# Designing an antibody Fv against a HigA family antidote protein

An aspartate on a short loop between helices is the most distinctive residue of this site, and beside it lies a helical surface of hydrophobic side chains edged with arginines. The target is an addiction module antidote protein of the HigA family from Desulfarculaceae, possibly just one domain of it.

Target sequence: MYQKETPHPMHPGHVLLDQYLLPQQETISRLARRMKVPQGMLQRVVNGESPLCRALAHKLAQHYDQPVDYWLRLQVRYDQ

Starting Fv: VH: EVQLVESGGGLVKPGGSLKLSCAASGFTFSSYHMSWVRQTPEKRLEWVAMINLRGTRKYYPDSVKGRFTISRDNAKNTLYLQMSSLRSEDTAMYYCARADSFFHPAYWGQGTLVTVSS VL: DIQMTQSPASQSASLGESVTITCLASQTILFFLAWYQQKPGKSPQLLIYAADYLADGVPSRFSGSGSGTKFSFKISSLQAEDFVSYYCQQATPYGSTFGGGTKLEIK

This is the structural model for those sequences.
């Protein structure tokens, strides 16, 4: 238990899970296959264990038809 | 320099139809999610439609689903809202808005008034 | 649909005072909350996005905070032009909801 008063920023992988995967009932394995990325790499990001790198940000933005800046800014916010 | 100009509002009878347009300039239109937001006479703000970059995904609240259709023409830098089966509670100022990267309407037009009345 | 409960509906205050407006979400919205100002006869203008980031050109007397379900918006050292209406708004990739608004009136 940390005694810090600063908020815990939300990892971009948690945002991917909460805002995209769960609402659409999409699995990590299916998303990884569609984006042609390693499933283990995607799983670690979703678990908050690895950063959402620039290459993954571009693949997610292309897959979801959104600005890549969405994912990049989520990682920047988390790293603050 | 971002400009959004709505048009096509007016007076319409209940059950009628109306198509709103929004001319966009000063930015790369195809790079942004777009939305329509209305403000009722009671000053409540209600989101009524959202569309992704390519126009392949469209979202509506239950209050207008099945009656309103958002569309975009990226070659013409124009956003549309086709409204049908209009009701008196659809009376509002309709704003075109450009979403920021987190989907918040960040730039708004001046609005076009739709009045649904006998 | 996610409900946003904004309070108070109206607030009186004097020049130079500080006020705080609150929005409660019916379920977690993480940090995806914005605050808007609307002057009479004008369209809303974005002040705060992602809960606590100031939009470009917005004076530093405006601030936002919170995450999850409870969010606050504060105006420090109220100026005459601040006595207008304010709205919170949550957004997801699938839709959005506005709070009911707060009209700020000069005492």
């Amino acid at each position: 238990m940390y005694q810090k008063e600063t908020p815990h920023p939300m990892h971009p992988g948690h945002v991917l899970l909460d805002q995209y995967l769960l609402p659409q009932q999409e699995t990590i394995s299916r998303l990884a296959r569609r984006m042609k990325v390693p499933q283990g790499m995607l799983q670690r990001v979703v678990n908050g264990e690895s950063p959402l790198c620039r290459a993954l940000a571009h693949k997610l933005a292309q897959h979801y038809d959104q600005p890549v800046d969405y994912w990049l800014r989520l990682q920047v916010r988390y790293d603050q | 320099e971002v400009q959004l100009v709505e048009s096509g509002g007016g007076l319409v009878k209940p059950g009628g139809s109306l198509k709103l347009s929004c001319a966009a300039s000063g930015f790369t239109f195809s790079s942004y999610h777009m939305s329509w937001v209305r403000q009722t006479p009671e000053k409540r703000l209600e989101w009524v439609a959202m569309i992704n970059l390519r126009g392949t995904r469209k979202y509506y609240p239950d209050s207008v689903k099945g009656r309103f259709t958002i569309s975009r023409d990226n070659a013409k830098n124009t956003l549309y809202l086709q409204m049908s089966s209009l009701r008196s509670e659809d009376t509002a100022m309709y704003y075109c808005a450009r979403a920021d990267s987190f989907f918040h309407p960040a730039y708004w037009g001046q609005g076009t008034l739709v009045t649904v009345s006998s | 649909d996610i409900q946003m409960t904004q309070s108070p509906a109206s607030q009186s205050a004097s020049l130079g005072e500080s006020v705080t407006i609150t929005c409660l979400a019916s379920q977690t919205i993480l940090f995806f909350l914005a605050w808007y100002q609307q002057k009479p006869g004008k369209s809303p203008q974005l002040l705060i996005y992602a809960a606590d980031y100031l939009a470009d050109g917005v004076p530093s007397r405006f601030s936002g905070s919170g995450s999850g379900t409870k969010f606050s918006f504060k105006i420090s050292s109220l100026q005459a032009e601040d006595f207008v209406s304010y709205y919170c708004q949550q957004a997801t990739p699938y839709g959005s909801t506005f709070g009911g608004g707060t009209k700020l009136e000069i005492k």

Every structure here is predicted, and every outcome comes from comparing computed interfaces, with nothing measured. HC and LC mark the binder's heavy and light chains, numbered sequentially along each chain; residues without a chain label belong to the target.

At the start, HC CDR-H2 meets that aspartate, D65, while CDR-H3 rests on Y70 and R73. LC CDR-L1 covers M10, V15 and L74, CDR-L2 faces R77, and CDR-L3 lies along Q19 to Q24.

## Round 1: LC F31G and LC F32G

With LC F31G and LC F32G, predicted binding is greatly reduced. In the starting design, LC F31 lies against M10, L74 and R77, and LC F32 against V15, Q19 and L74. Glycine removes both rings and probably loosens CDR-L1 as well. The variant cannot be placed reliably on the target, so its contacts are unknown, but lost hydrophobic cover is a likely cause.

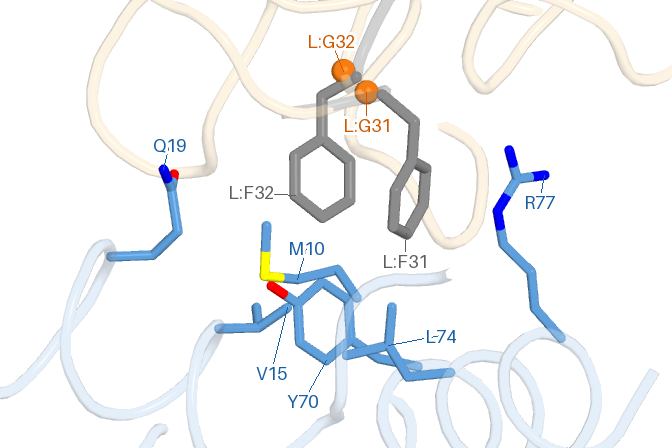
LC F31G and LC F32G laid onto the earlier pose, with old side chains gray, new ones orange, and target M10, V15, Q19, Y70, L74 and R77 blue. In every panel, a dashed line is a polar contact in that particular model; the discussion ignores those that don't recur across predictions.

## Round 2: HC H33Q and HC T56S

HC H33Q with HC T56S scores above the starting design, and both mutations are carried forward. In CDR-H1, the histidine touches Q66, whereas the glutamine has no lasting contact. In CDR-H2, the threonine has no steady partner, but the serine hydrogen bonds to D65 through both its backbone and its hydroxyl.

HC N52 meanwhile moves its bonding from the D65 side chain to the backbone of Y64 and D65. A better fit around the carboxylate plausibly explains the gain, though neither mutation is tested alone.

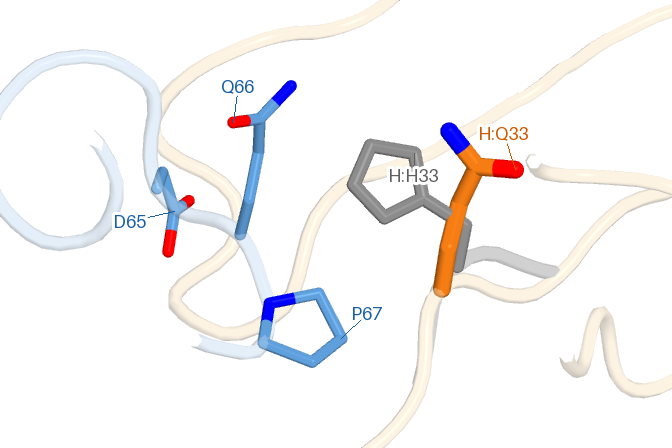
HC H33Q beside target D65, Q66 and P67.

## Round 3: LC L30F and LC Y53R

LC L30F and LC Y53R leave predicted binding essentially unchanged and are not kept. The phenylalanine retains the leucine's contacts with M10, V15, D18 and Q19 and also reaches P9 and H14. In CDR-L2, a tyrosine resting on R77 gives way to a positive charge close to that arginine. Wider packing and repulsion may cancel, or both may matter little.

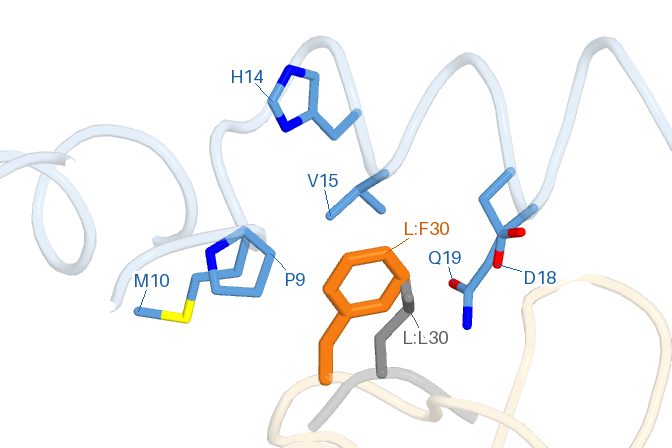
LC L30F with target P9, M10, H14, V15, D18 and Q19.

## Round 4: HC N52Q and HC F102L

Combining HC N52Q with HC F102L scores about level with the best design so far, which stays in place. The longer amide still touches D65 but loses the hydrogen bonds to the Y64 and D65 backbone. In CDR-H3, leucine keeps the contact with Y70 and gives up R73 and L74. New packing by HC R57 on D65 and HC S101 on D69 may compensate, or the lost contacts may be dispensable.

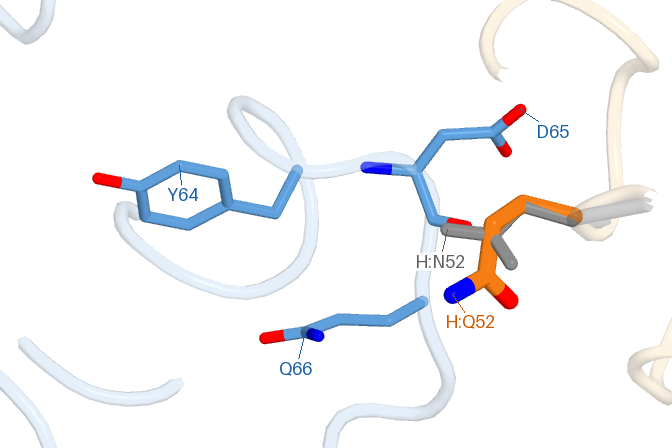
HC N52Q near target Y64, D65 and Q66.

## Round 5: HC F102W and LC Y53F

Predicted binding holds steady with HC F102W and LC Y53F, and neither is adopted. Tryptophan covers Y70, R73 and L74 as phenylalanine does, adding a hydrogen bond to the Y70 backbone. LC F53 loses the tyrosine's contact with R77, and the salt bridge from LC D52 to R77 also disappears. This suggests that the hold of CDR-L2 on R77 can loosen at little net cost.

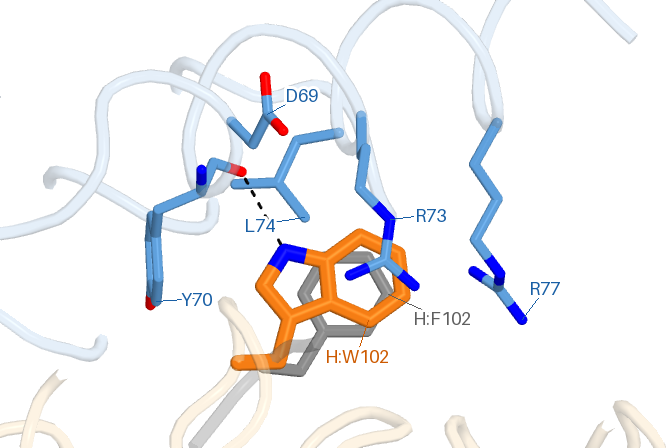
HC F102W among target D69, Y70, R73, L74 and R77.

## Round 6: HC L53N and HC S101Q

The pair HC L53N and HC S101Q scores far below the best design so far. Beforehand, HC L53 bonds to D65 through its backbone and lies across D65, Q66 and P67, while HC S101 hydrogen bonds to R73. The variant has no dependable docked structure to compare. Asparagine may suit the proline's nonpolar ring poorly, or glutamine may be too long for the serine's place.

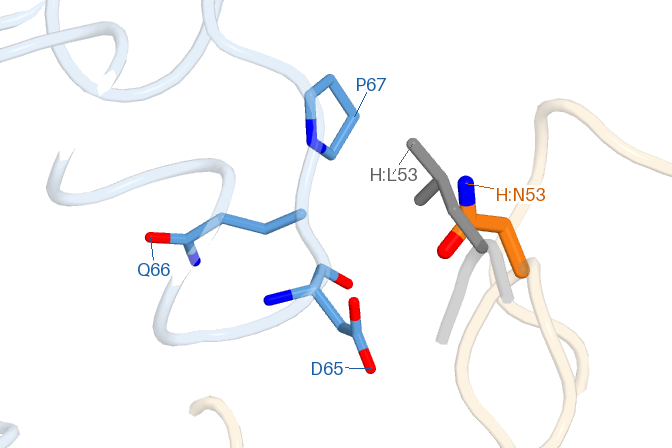
HC L53N with target D65, Q66 and P67.

## Round 7: LC L30F and LC Y53G

LC L30F together with LC Y53G makes no real difference to predicted binding, so neither is kept. This time the phenylalanine touches the same residues as the leucine: M10, V15, D18 and Q19. Glycine gives up the tyrosine's packing on R77. Since the whole side chain goes without a net penalty, LC Y53 probably contributes little.

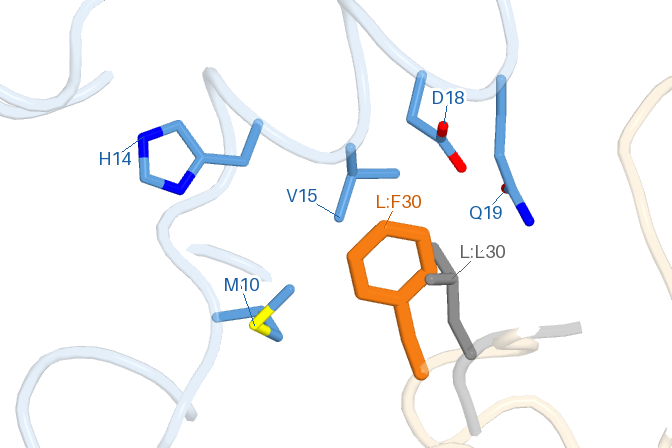
LC L30F against target M10, H14, V15, D18 and Q19.

## Round 8: HC L53F and LC D52R

HC L53F and LC D52R sharply reduce predicted binding. The phenylalanine still lies on D65, Q66 and P67, but this position's backbone hydrogen bonds to D65 are gone. Reversing the charge at LC 52 removes the salt bridge to R77 and leaves the new arginine without a steady partner.

The binder also shifts on the target, and HC R54 loses its bond to the Q62 backbone. A bulky ring displacing CDR-H2, repulsion from R77, or both could be responsible.

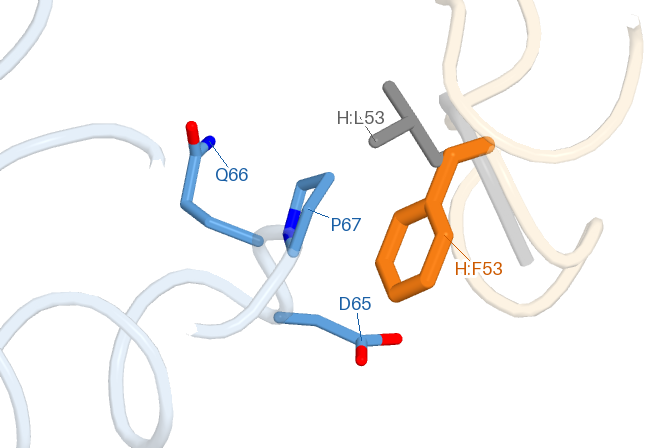
HC L53F near target D65, Q66 and P67, with the old binder laid onto the new pose.

## Round 9: HC N52G and HC F103L

With HC N52G and HC F103L, predicted binding is improved, and this becomes the best design so far. Both side chains shrink. Glycine drops the asparagine's bonds to the Y64 and D65 backbone and only grazes D65, while leucine keeps the phenylalanine's contact with Y70 but leaves Q66.

The gains appear elsewhere: HC R57 packs against D65 and gives it a backbone hydrogen bond, and LC Y94 bonds to the Y20 backbone. Backbone NH groups are good partners for a carboxylate, and glycine may let CDR-H2 curl more closely around it. The leucine could also contribute by easing the fit at Y70.

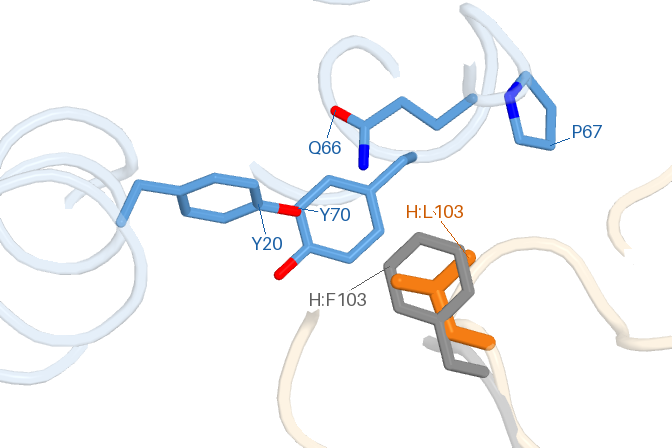
HC F103L with target Y20, Q66, P67 and Y70.

## Round 10: HC F102I and LC F31E

HC F102I plus LC F31E scores below the best design so far. Both original rings touch L74, and neither replacement does. Isoleucine only brushes Y70 and R73. Glutamate makes glancing contact with P9, M10 and R77, with no salt bridge to the arginine. Thinner cover over the hydrophobic patch is the likely cost.

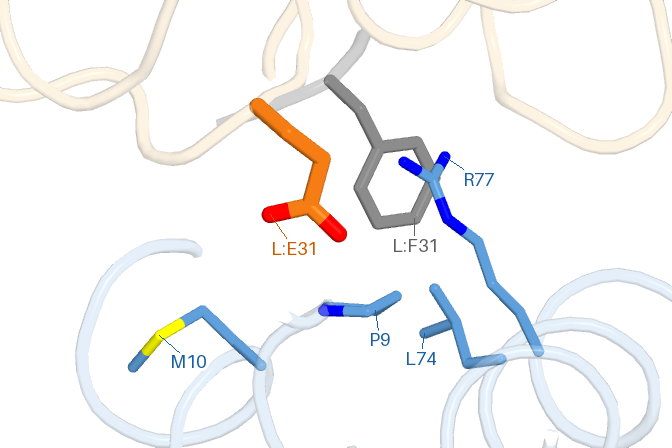
LC F31E near target P9, M10, L74 and R77.

## Round 11: HC L53H and HC R57W

Predicted binding falls steeply with HC L53H and HC R57W. Histidine hydrogen bonds to D65 through its side chain, but lacks the leucine's backbone bonds and its contact with P67. Tryptophan bonds to the backbone of Y64 and D65, while the arginine's link to H63 and its own backbone bond to D65 are lost. The new bonds seem a poor substitute for the loop's main-chain hold on D65.

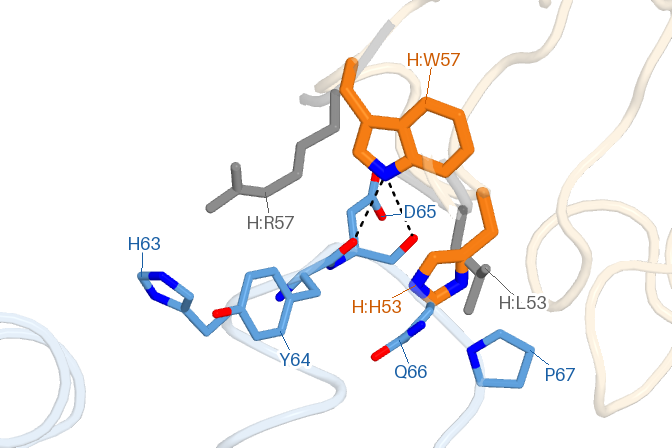
HC L53H and HC R57W around target H63, Y64, D65, Q66 and P67.

## Round 12: LC L30F and LC Y49D

Pairing LC L30F with LC Y49D leaves predicted binding about the same, and the pair is set aside. Phenylalanine keeps Q19 and trades H14 and V15 for M10 and D18. At framework position LC 49, a salt bridge to R73 replaces the tyrosine's hydrogen bond and packing. Exposed ion pairs compete with water, which may be why the exchange brings no evident gain.

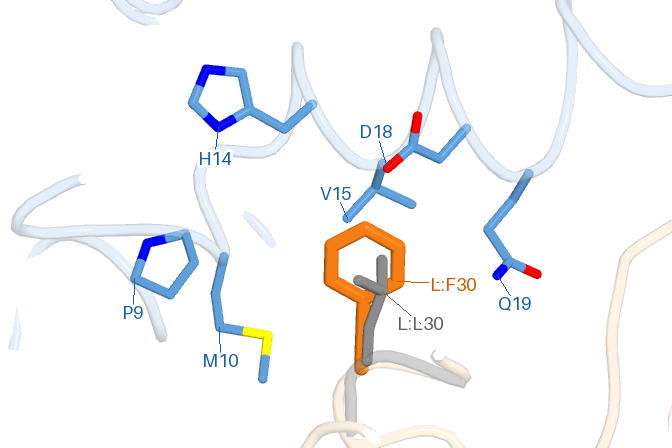
LC L30F beside target P9, M10, H14, V15, D18 and Q19.

## Round 13: HC R57K and LC F31Y

HC R57K and LC F31Y score on a par with the best design so far and are not carried forward. Lysine loses the bond to the H63 backbone but preserves the packing on Y64 and D65 and the main-chain bond to D65. Tyrosine covers M10, L74 and R77 just as phenylalanine does. Each appears to keep the useful part of the original residue.

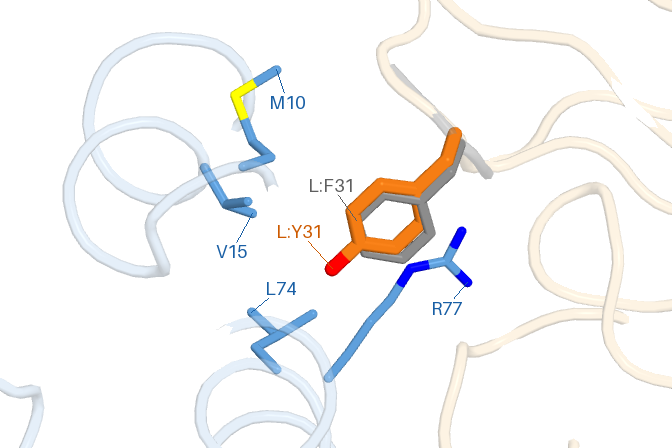
LC F31Y with target M10, V15, L74 and R77.

## Round 14: LC F32G and LC D52E

LC F32G with LC D52E reduces predicted binding. The ring of LC F32 spans V15, Q19, Y70 and L74; glycine holds none of them, and neighbouring LC L30 comes away from H14 and V15. By now LC D52 only skims R77, and glutamate finds no stable contact. The missing ring is the likelier cause, although the pair does not isolate it.

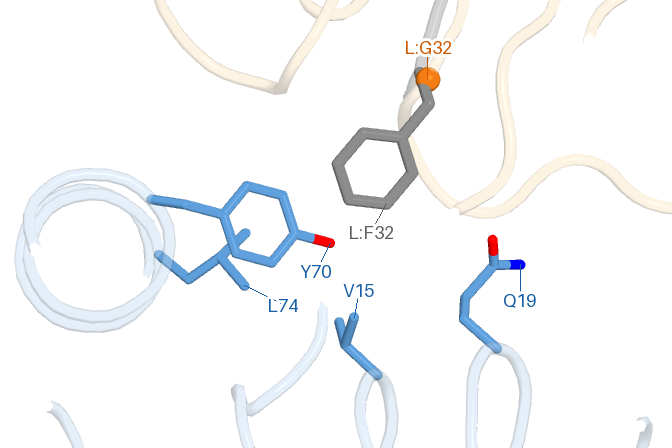
LC F32G facing target V15, Q19, Y70 and L74.

## Round 15: LC F32W and LC Y53D

The variant with LC F32W and LC Y53D scores below the best design so far. Tryptophan keeps Q19, Y70 and L74 but misses V15, while LC L30 loses H14 and V15 and LC F31 loses M10. The aspartate replaces packing on R77 with a salt bridge. The larger ring may lift CDR-L1 off the helix, at a cost the ion pair does not repay.

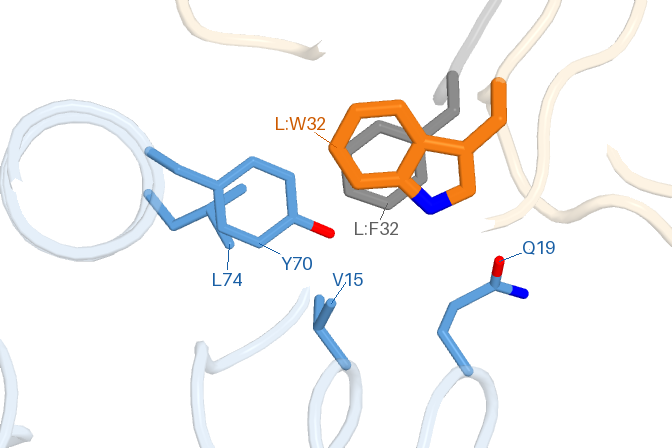
LC F32W among target V15, Q19, Y70 and L74.

## Round 16: HC S56A and LC F32W

With HC S56A and LC F32W, predicted binding is reduced. Alanine keeps the backbone bond to D65 but has no hydroxyl to offer it. Tryptophan now touches only Y70 and L74, and LC L30 again loses H14 and V15. That repeated pattern suggests tryptophan fits poorly here, though the missing hydroxyl may add to the loss.

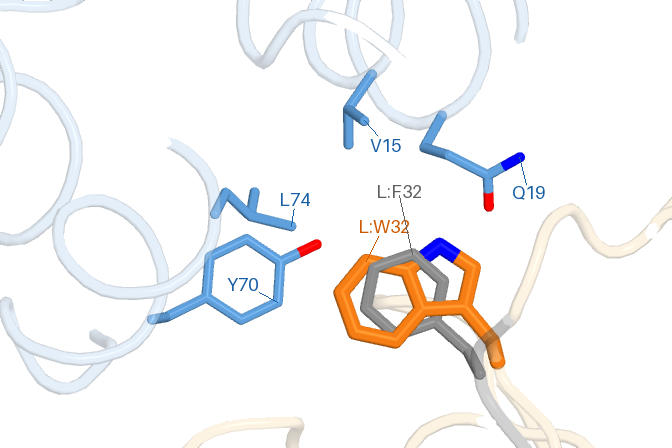
LC F32W next to target V15, Q19, Y70 and L74.

## Round 17: HC L53R and HC A99L

HC L53R and HC A99L leave predicted binding effectively unchanged, and neither is kept. Arginine preserves the leucine's backbone bonds to D65 and its contacts with Q66 and P67. HC 99, in CDR-H3, makes no steady contact as either residue. Unlike the phenylalanine and histidine rings, a long flexible side chain at HC 53 seems able to pack without disturbing the backbone.

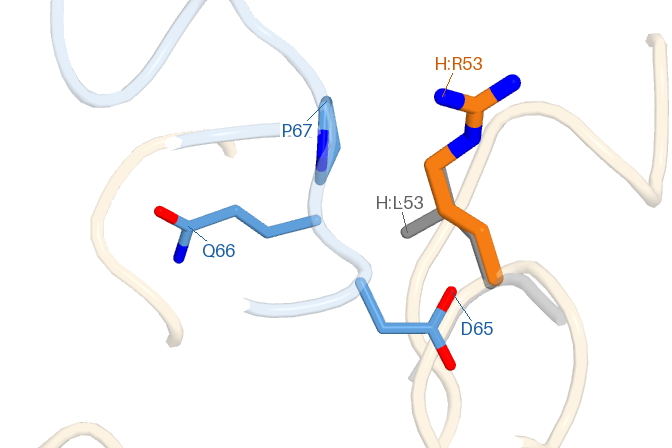
HC L53R alongside target D65, Q66 and P67.

## The final design

The best design overall comes from round 9. It carries HC H33Q, HC N52G, HC T56S and HC F103L, scores far above the start, and has a confidently predicted interface.

Final Fv: VH: EVQLVESGGGLVKPGGSLKLSCAASGFTFSSYQMSWVRQTPEKRLEWVAMIGLRGSRKYYPDSVKGRFTISRDNAKNTLYLQMSSLRSEDTAMYYCARADSFLHPAYWGQGTLVTVSS VL: DIQMTQSPASQSASLGESVTITCLASQTILFFLAWYQQKPGKSPQLLIYAADYLADGVPSRFSGSGSGTKFSFKISSLQAEDFVSYYCQQATPYGSTFGGGTKLEIK

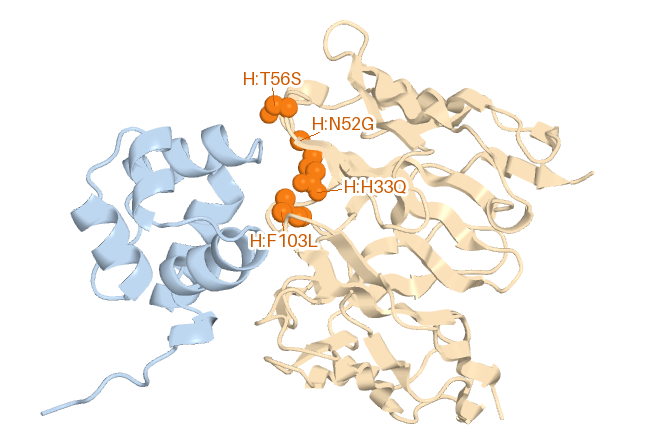
The whole final complex, with the target pale blue, the binder pale orange, and side chains that differ from the start as orange spheres.

## What this target wants from a binder

Because every round changes a pair of residues, these preferences are inferences. The predictions favor a CDR-H2 that wraps D65 in backbone hydrogen bonds from HC 53 through HC 57, supported by the hydroxyl of HC S56 and a salt bridge from HC R54. Glycine suits HC 52, leucine or arginine suits HC 53, and arginine or lysine suits HC 57.

Over the hydrophobic patch of M10, V15, Y70 and L74, they favor phenylalanine at LC 32 and phenylalanine or tyrosine at LC 31. HC 102 accepts phenylalanine, tryptophan or leucine against Y70, and leucine is enough at HC 103. LC P93 and LC Y94 extend the interface around Y20, though neither is varied. LC 30, LC 49 and LC 53 appear more forgiving.

The changes to avoid are those that accompany reduced predicted binding: rings or asparagine at HC 53, glycine or tryptophan at LC 32, glycine or glutamate at LC 31, and possibly a positive charge at LC 52. Variants with new salt bridges to R73 or R77 show no computed gain, so the predictions put the backbone fit around D65 and the close aromatic packing of CDR-L1 first.